Designing a nanobody against carbon monoxide dehydrogenase

How can a binder cover a patch of nonpolar side chains while accommodating the charges around it? That is the problem posed by this largely helical site on carbon monoxide dehydrogenase from Sulfolobaceae, where cysteine, alanine, leucine and valine lie among lysines and glutamates. None of these designs has been made or assayed; their structures and binding outcomes are all computed.

Target sequence: MNEISGKEEIRDKEVAIKILGNKDNLLKCTPNVTKVEGNKFTAEMKMGPLQIELEGEIRDFQVLNNEVKNVIEVSGPGIIITINTNVKVEDKYVEWHASYDVRGPLSNAIRKTIDSKAKEVTKEIIACTLSLINVSNNS

Starting nanobody: EVQLVESGGGLVQAGESLRLSCAASGSTSSHGFGGWYRQPPGKQREGVAAIFSAEFIAYAESVKGRFAISKANAKNTVYLQMNSLRPEDTAVYYCKVFVRGDDYWGQGTQVTVSS

A model of the two together, with the target as the first chain:
């Protein structure tokens, strides 16, 4: 089961919703992105001596009341990675939940490596976005 | 496993400058990002600046143009240059770094700005 979650304090609910609701911030917080065209992007992943090019897309981006949801789908040679993220914004904190799924004809060892990388990237995107929220203000 | 030490705080007069340093020890990776937070007396902790990459830096509006965040990856150190300091900048300043999936906080360094 590939799920992670957390809770983080914030100062301003309105600022948090604004930052989270902007797809550009999601892309800026995504590591190793080399090209962006709308909701689509190209990224690179290093696996030992190999540099692998991945193509990604932000799908199902929704901002509804105090909730922001999105799906990121990333495709590479023989793999598809899907990351689902949900952030609930309260007055003084956010609660976030993410799940990630790796599909493809992969050996167990390669699957473990990609699963670990997907987890790290997911955590980095969330931590970057939360840091941006906590630095930003309305005044 | 990762420990952060802030330094460079102290007592200064309004208009003067300070440079805060946040050195990471025990870390083998510099592929994270860092930031500075502060807690003014009797107030909630607030974000001051964050550096995600050389091209992606954010500042609180109250410090824009006066503070500059930077990092030296070879030293695993994040800096905060604080210029044109004001009494309202008085706070305990904390660095926070995100490294390999986890957040780490420093112990805090006091900055006091007198009029």
């Amino acid at each position: 089961m590939n799920e992670i979650s957390g809770k983080e304090e914030i100062r301003d609910k309105e600022v948090a919703i604004k930052i989270l609701g902007n797809k550009d911030n999601l892309l800026k917080c995504t590591p190793n992105v080399t090209k962006v065209e709308g909701n689509k992007f190209t990224a690179e992943m290093k696996m030992g001596p190999l540099q692998i090019e991945l193509e990604g897309e932000i799908r199902d981006f929704q901002v509804l009341n105090n909730e922001v949801k999105n799906v990121i789908e990333v495709s590479g040679p023989g793999i598809i990675i899907t990351i689902n993220t949900n952030v609930k914004v309260e007055d003084k904190y956010v609660e976030w939940h993410a799940s990630y799924d790796v599909r493809g004809p992969l050996s167990n060892a390669i699957r473990k490596t990609i699963d670990s990388k997907a987890k790290e990237v997911t955590k980095e995107i969330i931590a970057c976005t939360l840091s941006l929220i906590n630095v930003s203000n309305n005044s | 496993e990762v420990q952060l030490v802030e330094s460079g705080g102290g007592l200064v007069q309004a208009g003067e400058s300070l440079r805060l340093s946040c050195a990471a020890s025990g870390s083998t990776s510099s592929h994270g990002f860092g930031g500075w937070y502060r807690q003014p007396p009797g107030k909630q902790r607030e974000g001051v600046a964050a550096i995600f990459s050389a091209e992606f830096i954010a500042y609180a509006e109250s410090v824009k143009g006066r503070f500059a965040i930077s990092k030296a990856n070879a030293k695993n150190t994040v800096y905060l240059q604080m210029n044109s300091l004001r009494p309202e900048d008085t706070a305990v300043y904390y660095c926070k770094v995100f490294v390999r999936g986890d957040d780490y906080w420093g112990q805090g360094t006091q900055v006091t700005v007198s009029s």

Numbering is sequential along each chain and follows no antibody scheme. The binder's three binding loops all present phenylalanines. F33 in CDR1 rests on target E124, A127 and C128. In CDR2, F52 covers target C128, S131 and L132, and F56 meets target K28, C29 and L132. F98 in CDR3 lies against target K123, E124 and A127.

Each round edits the template, meaning the best binder so far, which is initially this starting design.

Round 1. Problem: Is predicted binding to the target diminished in the F56W variant? Solution: Yes, greatly. The CDR2 phenylalanine lies against target K28, C29 and L132, but with tryptophan the binder cannot be placed reliably. The larger ring may be hard to accommodate in this particular template, though there are no dependable contacts to confirm that. The edit is dropped.

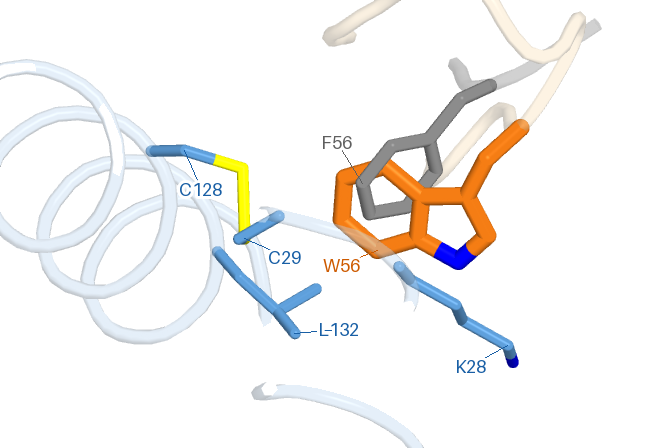
The F56W edit beside target K28, C29, C128 and L132, with the old side chain gray, the new one orange and target residues blue. Each close-up shows one of several predicted models, with close polar atoms joined by dashes; some don't hold up in repeat predictions, and the text doesn't count them.

Round 2. Problem: Does F52V sacrifice predicted binding strength? Solution: Yes, a great deal. Phenylalanine spans target C128, S131 and L132, whereas valine reaches only C128, and binder E46 also stops packing against target R11. The short, branched side chain probably covers too little of the helix. The template keeps F52.

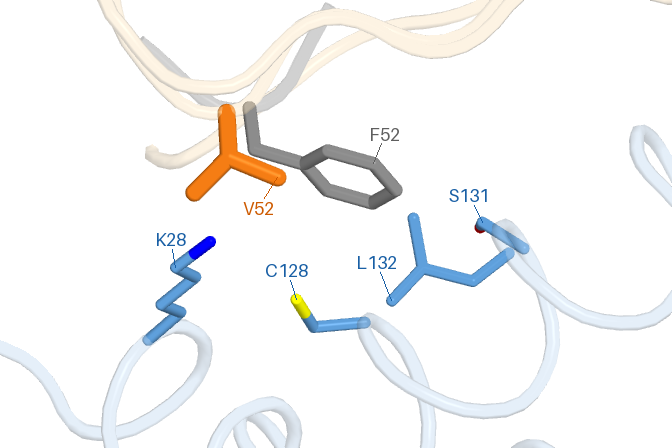
The F52V edit near target K28, C128, S131 and L132.

Round 3. Problem: Would you expect F56L, Y59R and R100L to help this binder engage the target? Solution: No, they should hinder engagement severely. In the template, F56 meets target K28, C29 and L132, Y59 in CDR2 grazes target V135, and R100 in CDR3 has no lasting contact. The variant has no trustworthy bound arrangement, so the loss cannot be traced to one edit. All are discarded.

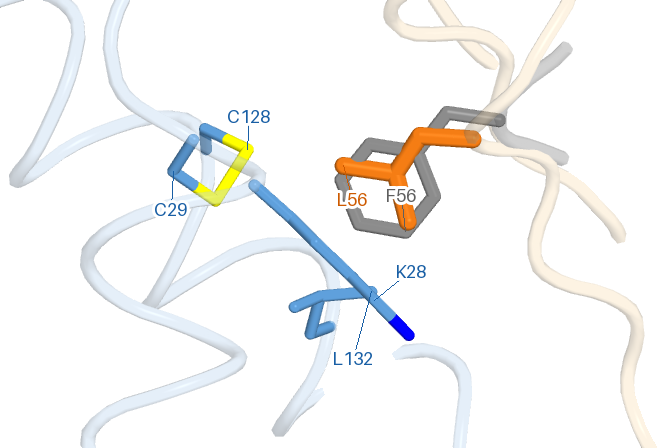
The F56L edit beside target K28, C29, C128 and L132.

Round 4. Problem: Is modelled binding diminished in the F52L variant? Solution: Yes, it is diminished. Leucine retains the packing against target C128 and L132 but gives up S131. The setback is smaller than with valine, suggesting that a longer nonpolar side chain replaces more of the ring's coverage. The template is unchanged.

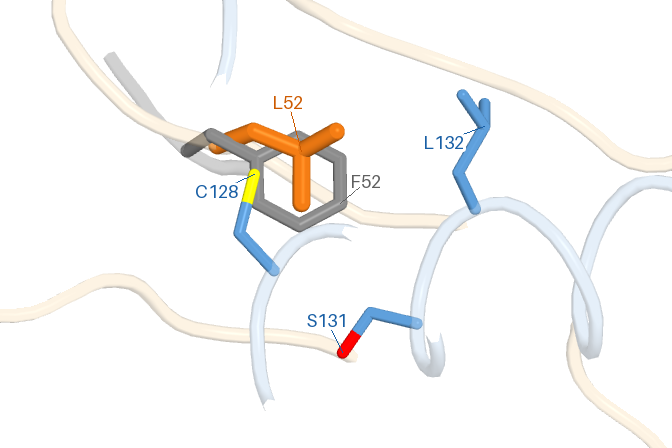
The F52L edit with target C128, S131 and L132.

Round 5. Problem: Do F52R, Y59R and G101Y sacrifice binding strength? Solution: Yes, strength is predicted to fall. Binder R52 trades packing on target C128, S131 and L132 for a salt bridge to E124 and contact with C29, including a hydrogen bond to its backbone. Binder position 59 still skims target V135. In CDR3, where glycine only brushes target K123, Y101 hydrogen-bonds to target S116 and lies against K119, E120 and K123. Binder F33 and F56 gain packing on target S131 and C128, respectively. These gains may fail to repay the cost of putting a charge on a mostly nonpolar patch, though the edits are not separated here. The template stays.

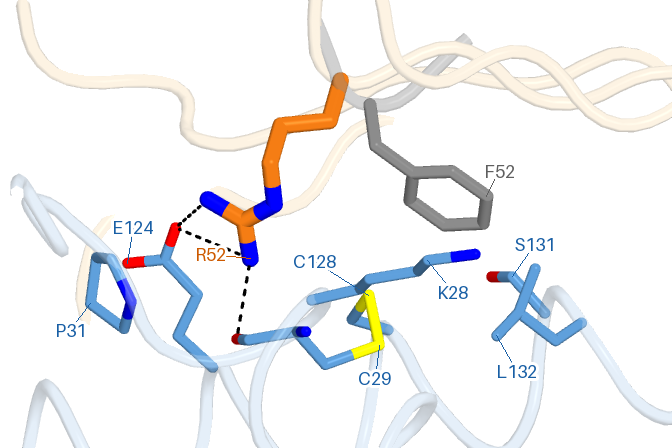
The F52R edit among target residues including C29, E124, C128, S131 and L132.

Round 6. Problem: Would you expect A58F, Y59L and G101A to help engagement? Solution: No, they should hinder it badly, and no reliable complex emerges. The template's residues touch only lightly: A58 at target L132 and V135, Y59 at target V135, and G101 at target K123. A ring at CDR2 position 58 might crowd the helix, but either companion edit could share the blame. None is kept.

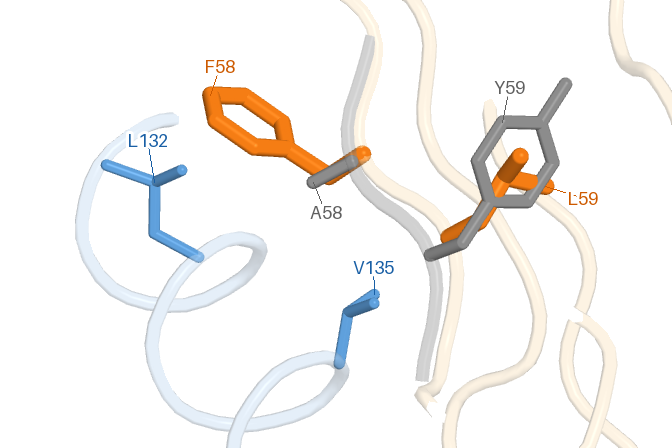
The A58F and Y59L edits near target L132 and V135.

Round 7. Problem: Is binding diminished in the H31L variant? Solution: Yes, it is predicted to weaken. The CDR1 histidine only just reaches target E124, and leucine makes no persistent contact. So small a change at the interface does not readily explain the loss. The template retains H31.

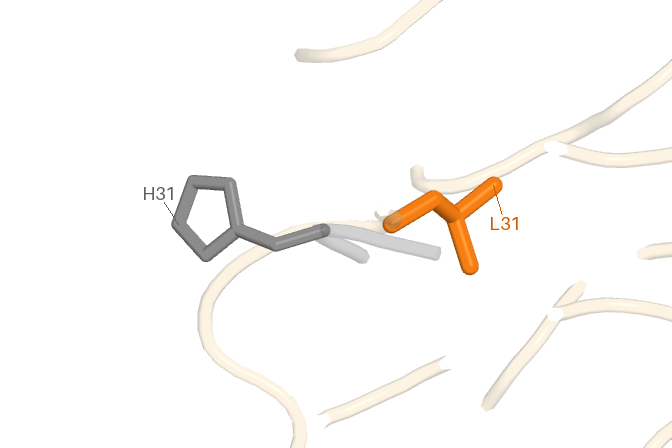
The H31L edit, with no target residue close enough to draw.

Round 8. Problem: Does F56Y sacrifice computed binding strength? Solution: Yes, heavily. Tyrosine keeps the packing on target K28 and L132 and adds a hydrogen bond to N25, but loses C29. A hydroxyl is costly to remove from water, and satisfying it may pull the ring out of its best position. The edit is set aside.

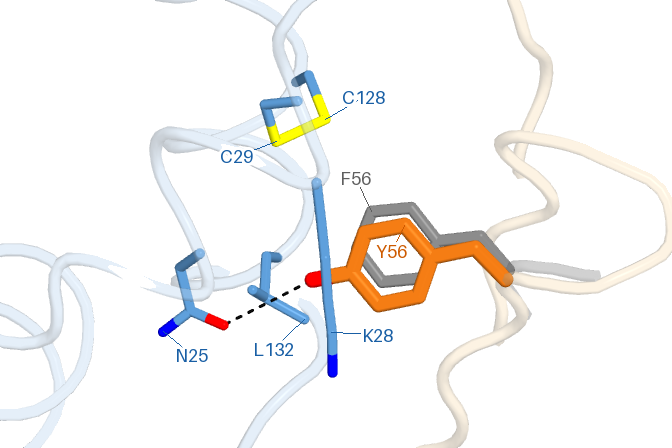
The F56Y edit beside target N25, K28, C29, C128 and L132.

Round 9. Problem: Would you expect Y59R alone to help the binder engage? Solution: No, predicted engagement seems unaffected. Arginine grazes target V135 just as tyrosine does, while binder A58 settles against that valine. This tolerance suggests that the losses in rounds 3 and 5 owe more to the other edits. The template keeps Y59.

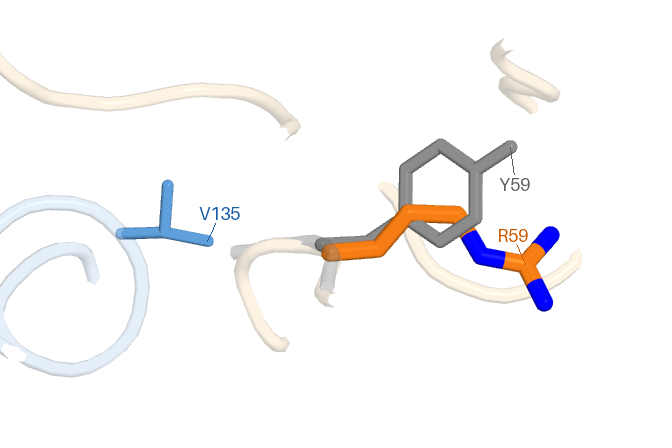
The Y59R edit next to target V135.

Round 10. Problem: Is predicted binding diminished with A50V, F56Q and Y59E? Solution: Yes, diminished. In CDR2, V50 packs against target L132 and V135 where alanine only brushes V135, and position 59 still skims that valine. Binder Q56, however, scarcely reaches target K28 and leaves C29 and L132. Elsewhere, binder Y37 and K96 gain hydrogen bonds to target S131, binder F52 shifts from target S131 to K28, and binder E46 loses its packing on target R11. Losing the ring at 56 plausibly outweighs the gains, although that edit is not isolated. The template stands.

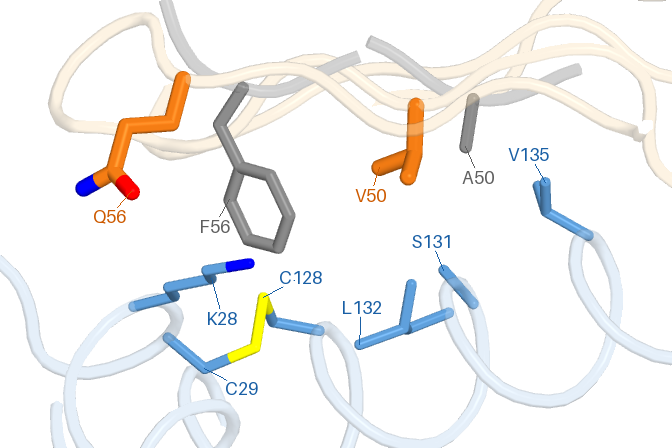
The F56Q and A50V edits with target K28, C29, C128, S131, L132 and V135.

Round 11. Problem: Does F33N sacrifice binding strength? Solution: Yes, the predicted loss is large. The CDR1 ring covers target E124, A127 and C128, and with asparagine no convincing placement is found. A small polar amide probably cannot replace that broad packing surface. F33 remains.

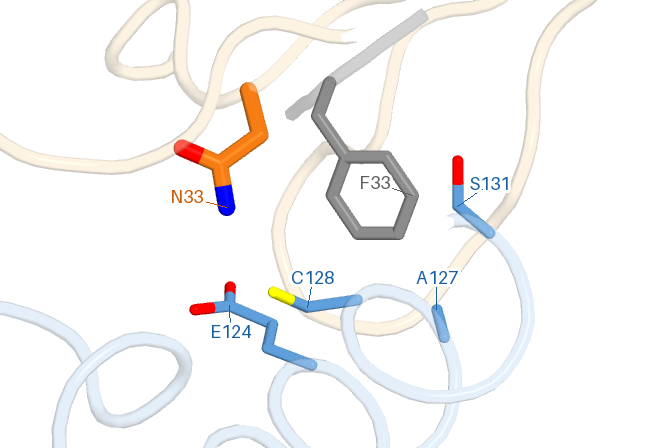
The F33N edit near target E124, A127, C128 and S131.

Round 12. Problem: Would you expect T28G, S29E and G32R to help this binder engage the target? Solution: Yes, they should help. None of these CDR1 positions has a stable target contact in the template, and 28 and 29 still have none afterward. Binder R32, however, lies along target E124 and forms a salt bridge with it. Charge pairing is a plausible explanation, though the edits arrive together. All three enter the template.

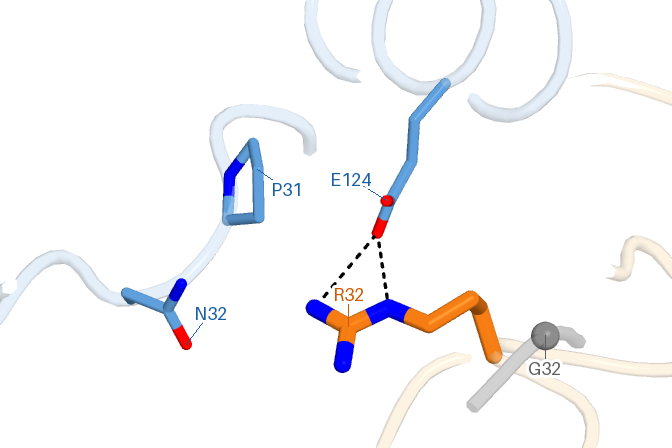
The G32R edit with target P31, N32 and E124.

Round 13. Problem: Is modelled binding diminished with F52Y, A58E and F98Y? Solution: Yes, sharply, and the binder's position becomes uncertain. In the template, F52 covers target C128, S131 and L132, A58 grazes target L132 and V135, and F98 meets target K123, E124 and A127. Each edit adds a polar or charged group that may be costly to bury, but their effects cannot be separated. None carries forward.

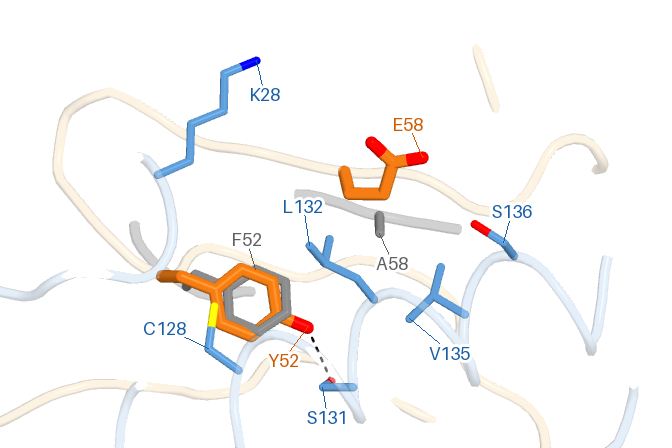
The F52Y and A58E edits near target K28, C128, S131, L132, V135 and S136.

Round 14. Problem: Do R32S, A58V and R100G sacrifice binding strength? Solution: No, predicted strength is roughly preserved. Binder S32 loses the salt bridge and only brushes target E124, and binder F56 slips off target C29. Meanwhile, binder V58 turns a light touch on target L132 and V135 into packing, and binder G100 newly grazes target E120. Gains and losses may cancel. The template stays as it is, with R32.

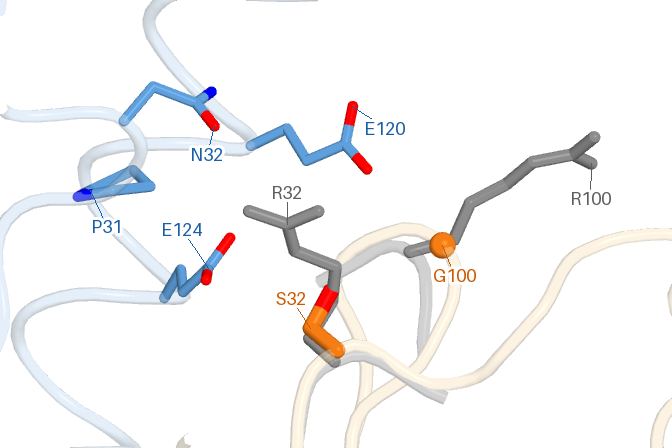
The R32S and R100G edits with target P31, N32, E120 and E124.

Round 15. Problem: Would you expect H31I to help engagement? Solution: Yes, it should help. Neither histidine nor isoleucine holds a target contact here, so the contacts do not explain the gain. An effect on CDR1 shape is possible, but greasiness alone seems insufficient, since leucine does harm in the earlier template. I31 joins the template.

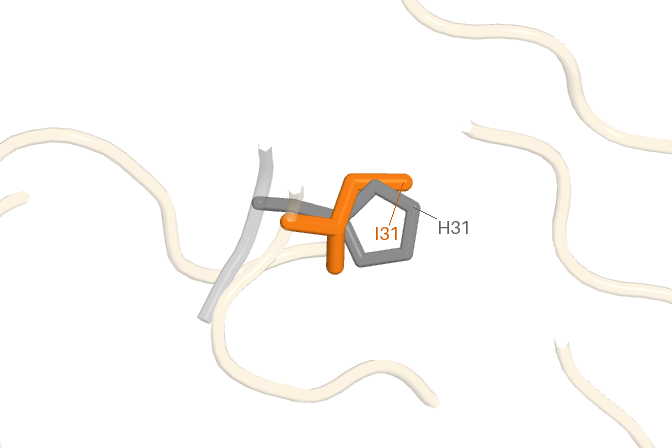
The H31I edit, with no target residue near enough to show.

Round 16. Problem: Is predicted binding diminished with F56W, A58V and F98Y? Solution: No, it is about the same. In this template F56 rests on target K28 and L132, and tryptophan extends that to C29 and C128. Binder V58 again firms up the contact with target L132 and V135. Binder Y98 keeps target E124 and A127 and hydrogen-bonds to the E124 backbone, but stops packing on target K123, which now bonds to the backbone of binder G101. Unlike in round 1, tryptophan is accommodated, perhaps because of the altered CDR1 or its companion edits. The template is unchanged.

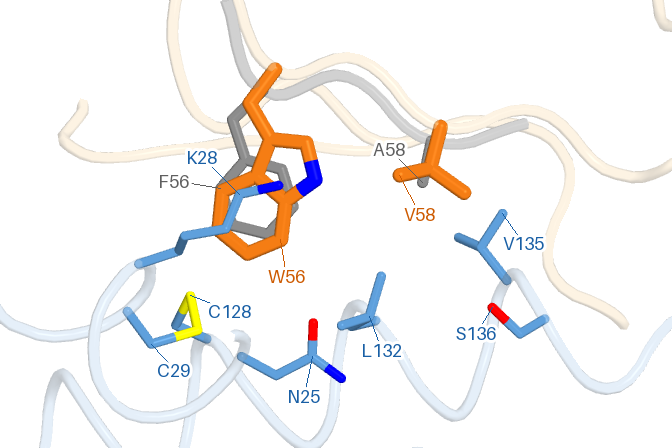
The F56W and A58V edits among target residues including K28, C29, C128, L132 and V135.

Round 17. Problem: Do F56W, R100A and D103T sacrifice binding strength? Solution: No, predicted strength improves. Binder W56 again adds target C29 and C128 to K28 and L132. In CDR3, position 100 still lacks a lasting contact and position 103 still skims target A127. Binder Y37 gains packing on target N134, and binder K96 forms a salt bridge with target E8. Removing binder D103, which lies near that like-charged glutamate in the starting design, may favor this pairing. Wider ring coverage may also help, but no edit can take sole credit. All three are kept.

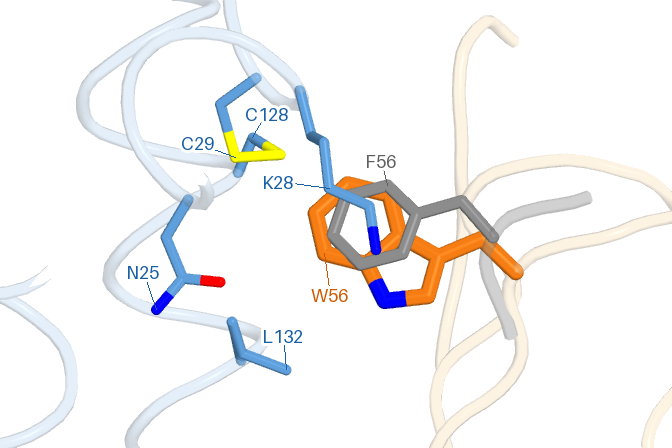
The F56W edit beside target N25, K28, C29, C128 and L132.

Round 18. Problem: Would you expect F52D, F98N and D102I to help the binder engage? Solution: No, they should hinder it greatly, leaving no credible bound structure. The edits remove the ring lying on target C128, S131 and L132, the ring on target K123, E124 and A127, and the salt bridge from binder D102 to target K123. Lost packing and lost charge pairing may both contribute. The edits are dropped.

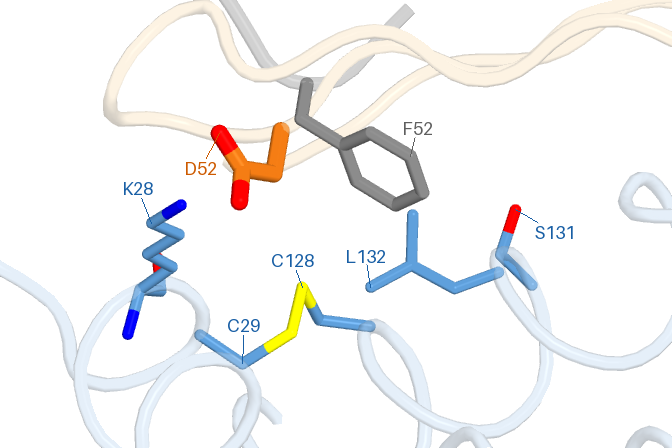
The F52D edit near target K28, C29, C128, S131 and L132.

The best design overall is the template from round 17, carrying T28G, S29E, H31I, G32R, F56W, R100A and D103T. It is predicted to bind far better than the start, and its interface is modelled with confidence.

Final sequence: EVQLVESGGGLVQAGESLRLSCAASGSGESIRFGGWYRQPPGKQREGVAAIFSAEWIAYAESVKGRFAISKANAKNTVYLQMNSLRPEDTAVYYCKVFVAGDTYWGQGTQVTVSS

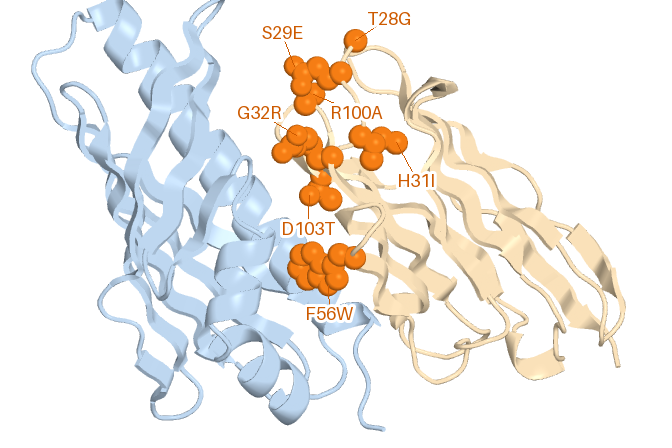
The whole final complex, with the target pale blue, the binder pale orange and side chains that differ from the start as orange spheres.

For this target, the predictions favor an aromatic core at binder positions 33, 52, 56 and 98, covering the target helix from K123 to L132 and the neighboring K28 and C29. Phenylalanine is the best residue tried at 33 and 52. Position 56 takes phenylalanine or tryptophan, the latter succeeding only alongside other edits. Position 98 keeps phenylalanine, with tyrosine tolerated in one combination.

Around that core, the favored design pairs opposite charges: binder R32 with target E124, binder E46 with target R11, binder K96 with target E8, and binder D102 with target K123. The binder's framework also holds target N134, through Y37 packing and a G47 backbone hydrogen bond. Isoleucine is favored at binder position 31 despite having no steady contact.

The predictions disfavor shrinking the rings at 33 and 52, adding a hydroxyl at 56, and combinations that put a charge at 52 or a bulky or acidic residue at 58. New hydrogen bonds and salt bridges do not appear to compensate for giving up a ring in the nonpolar core.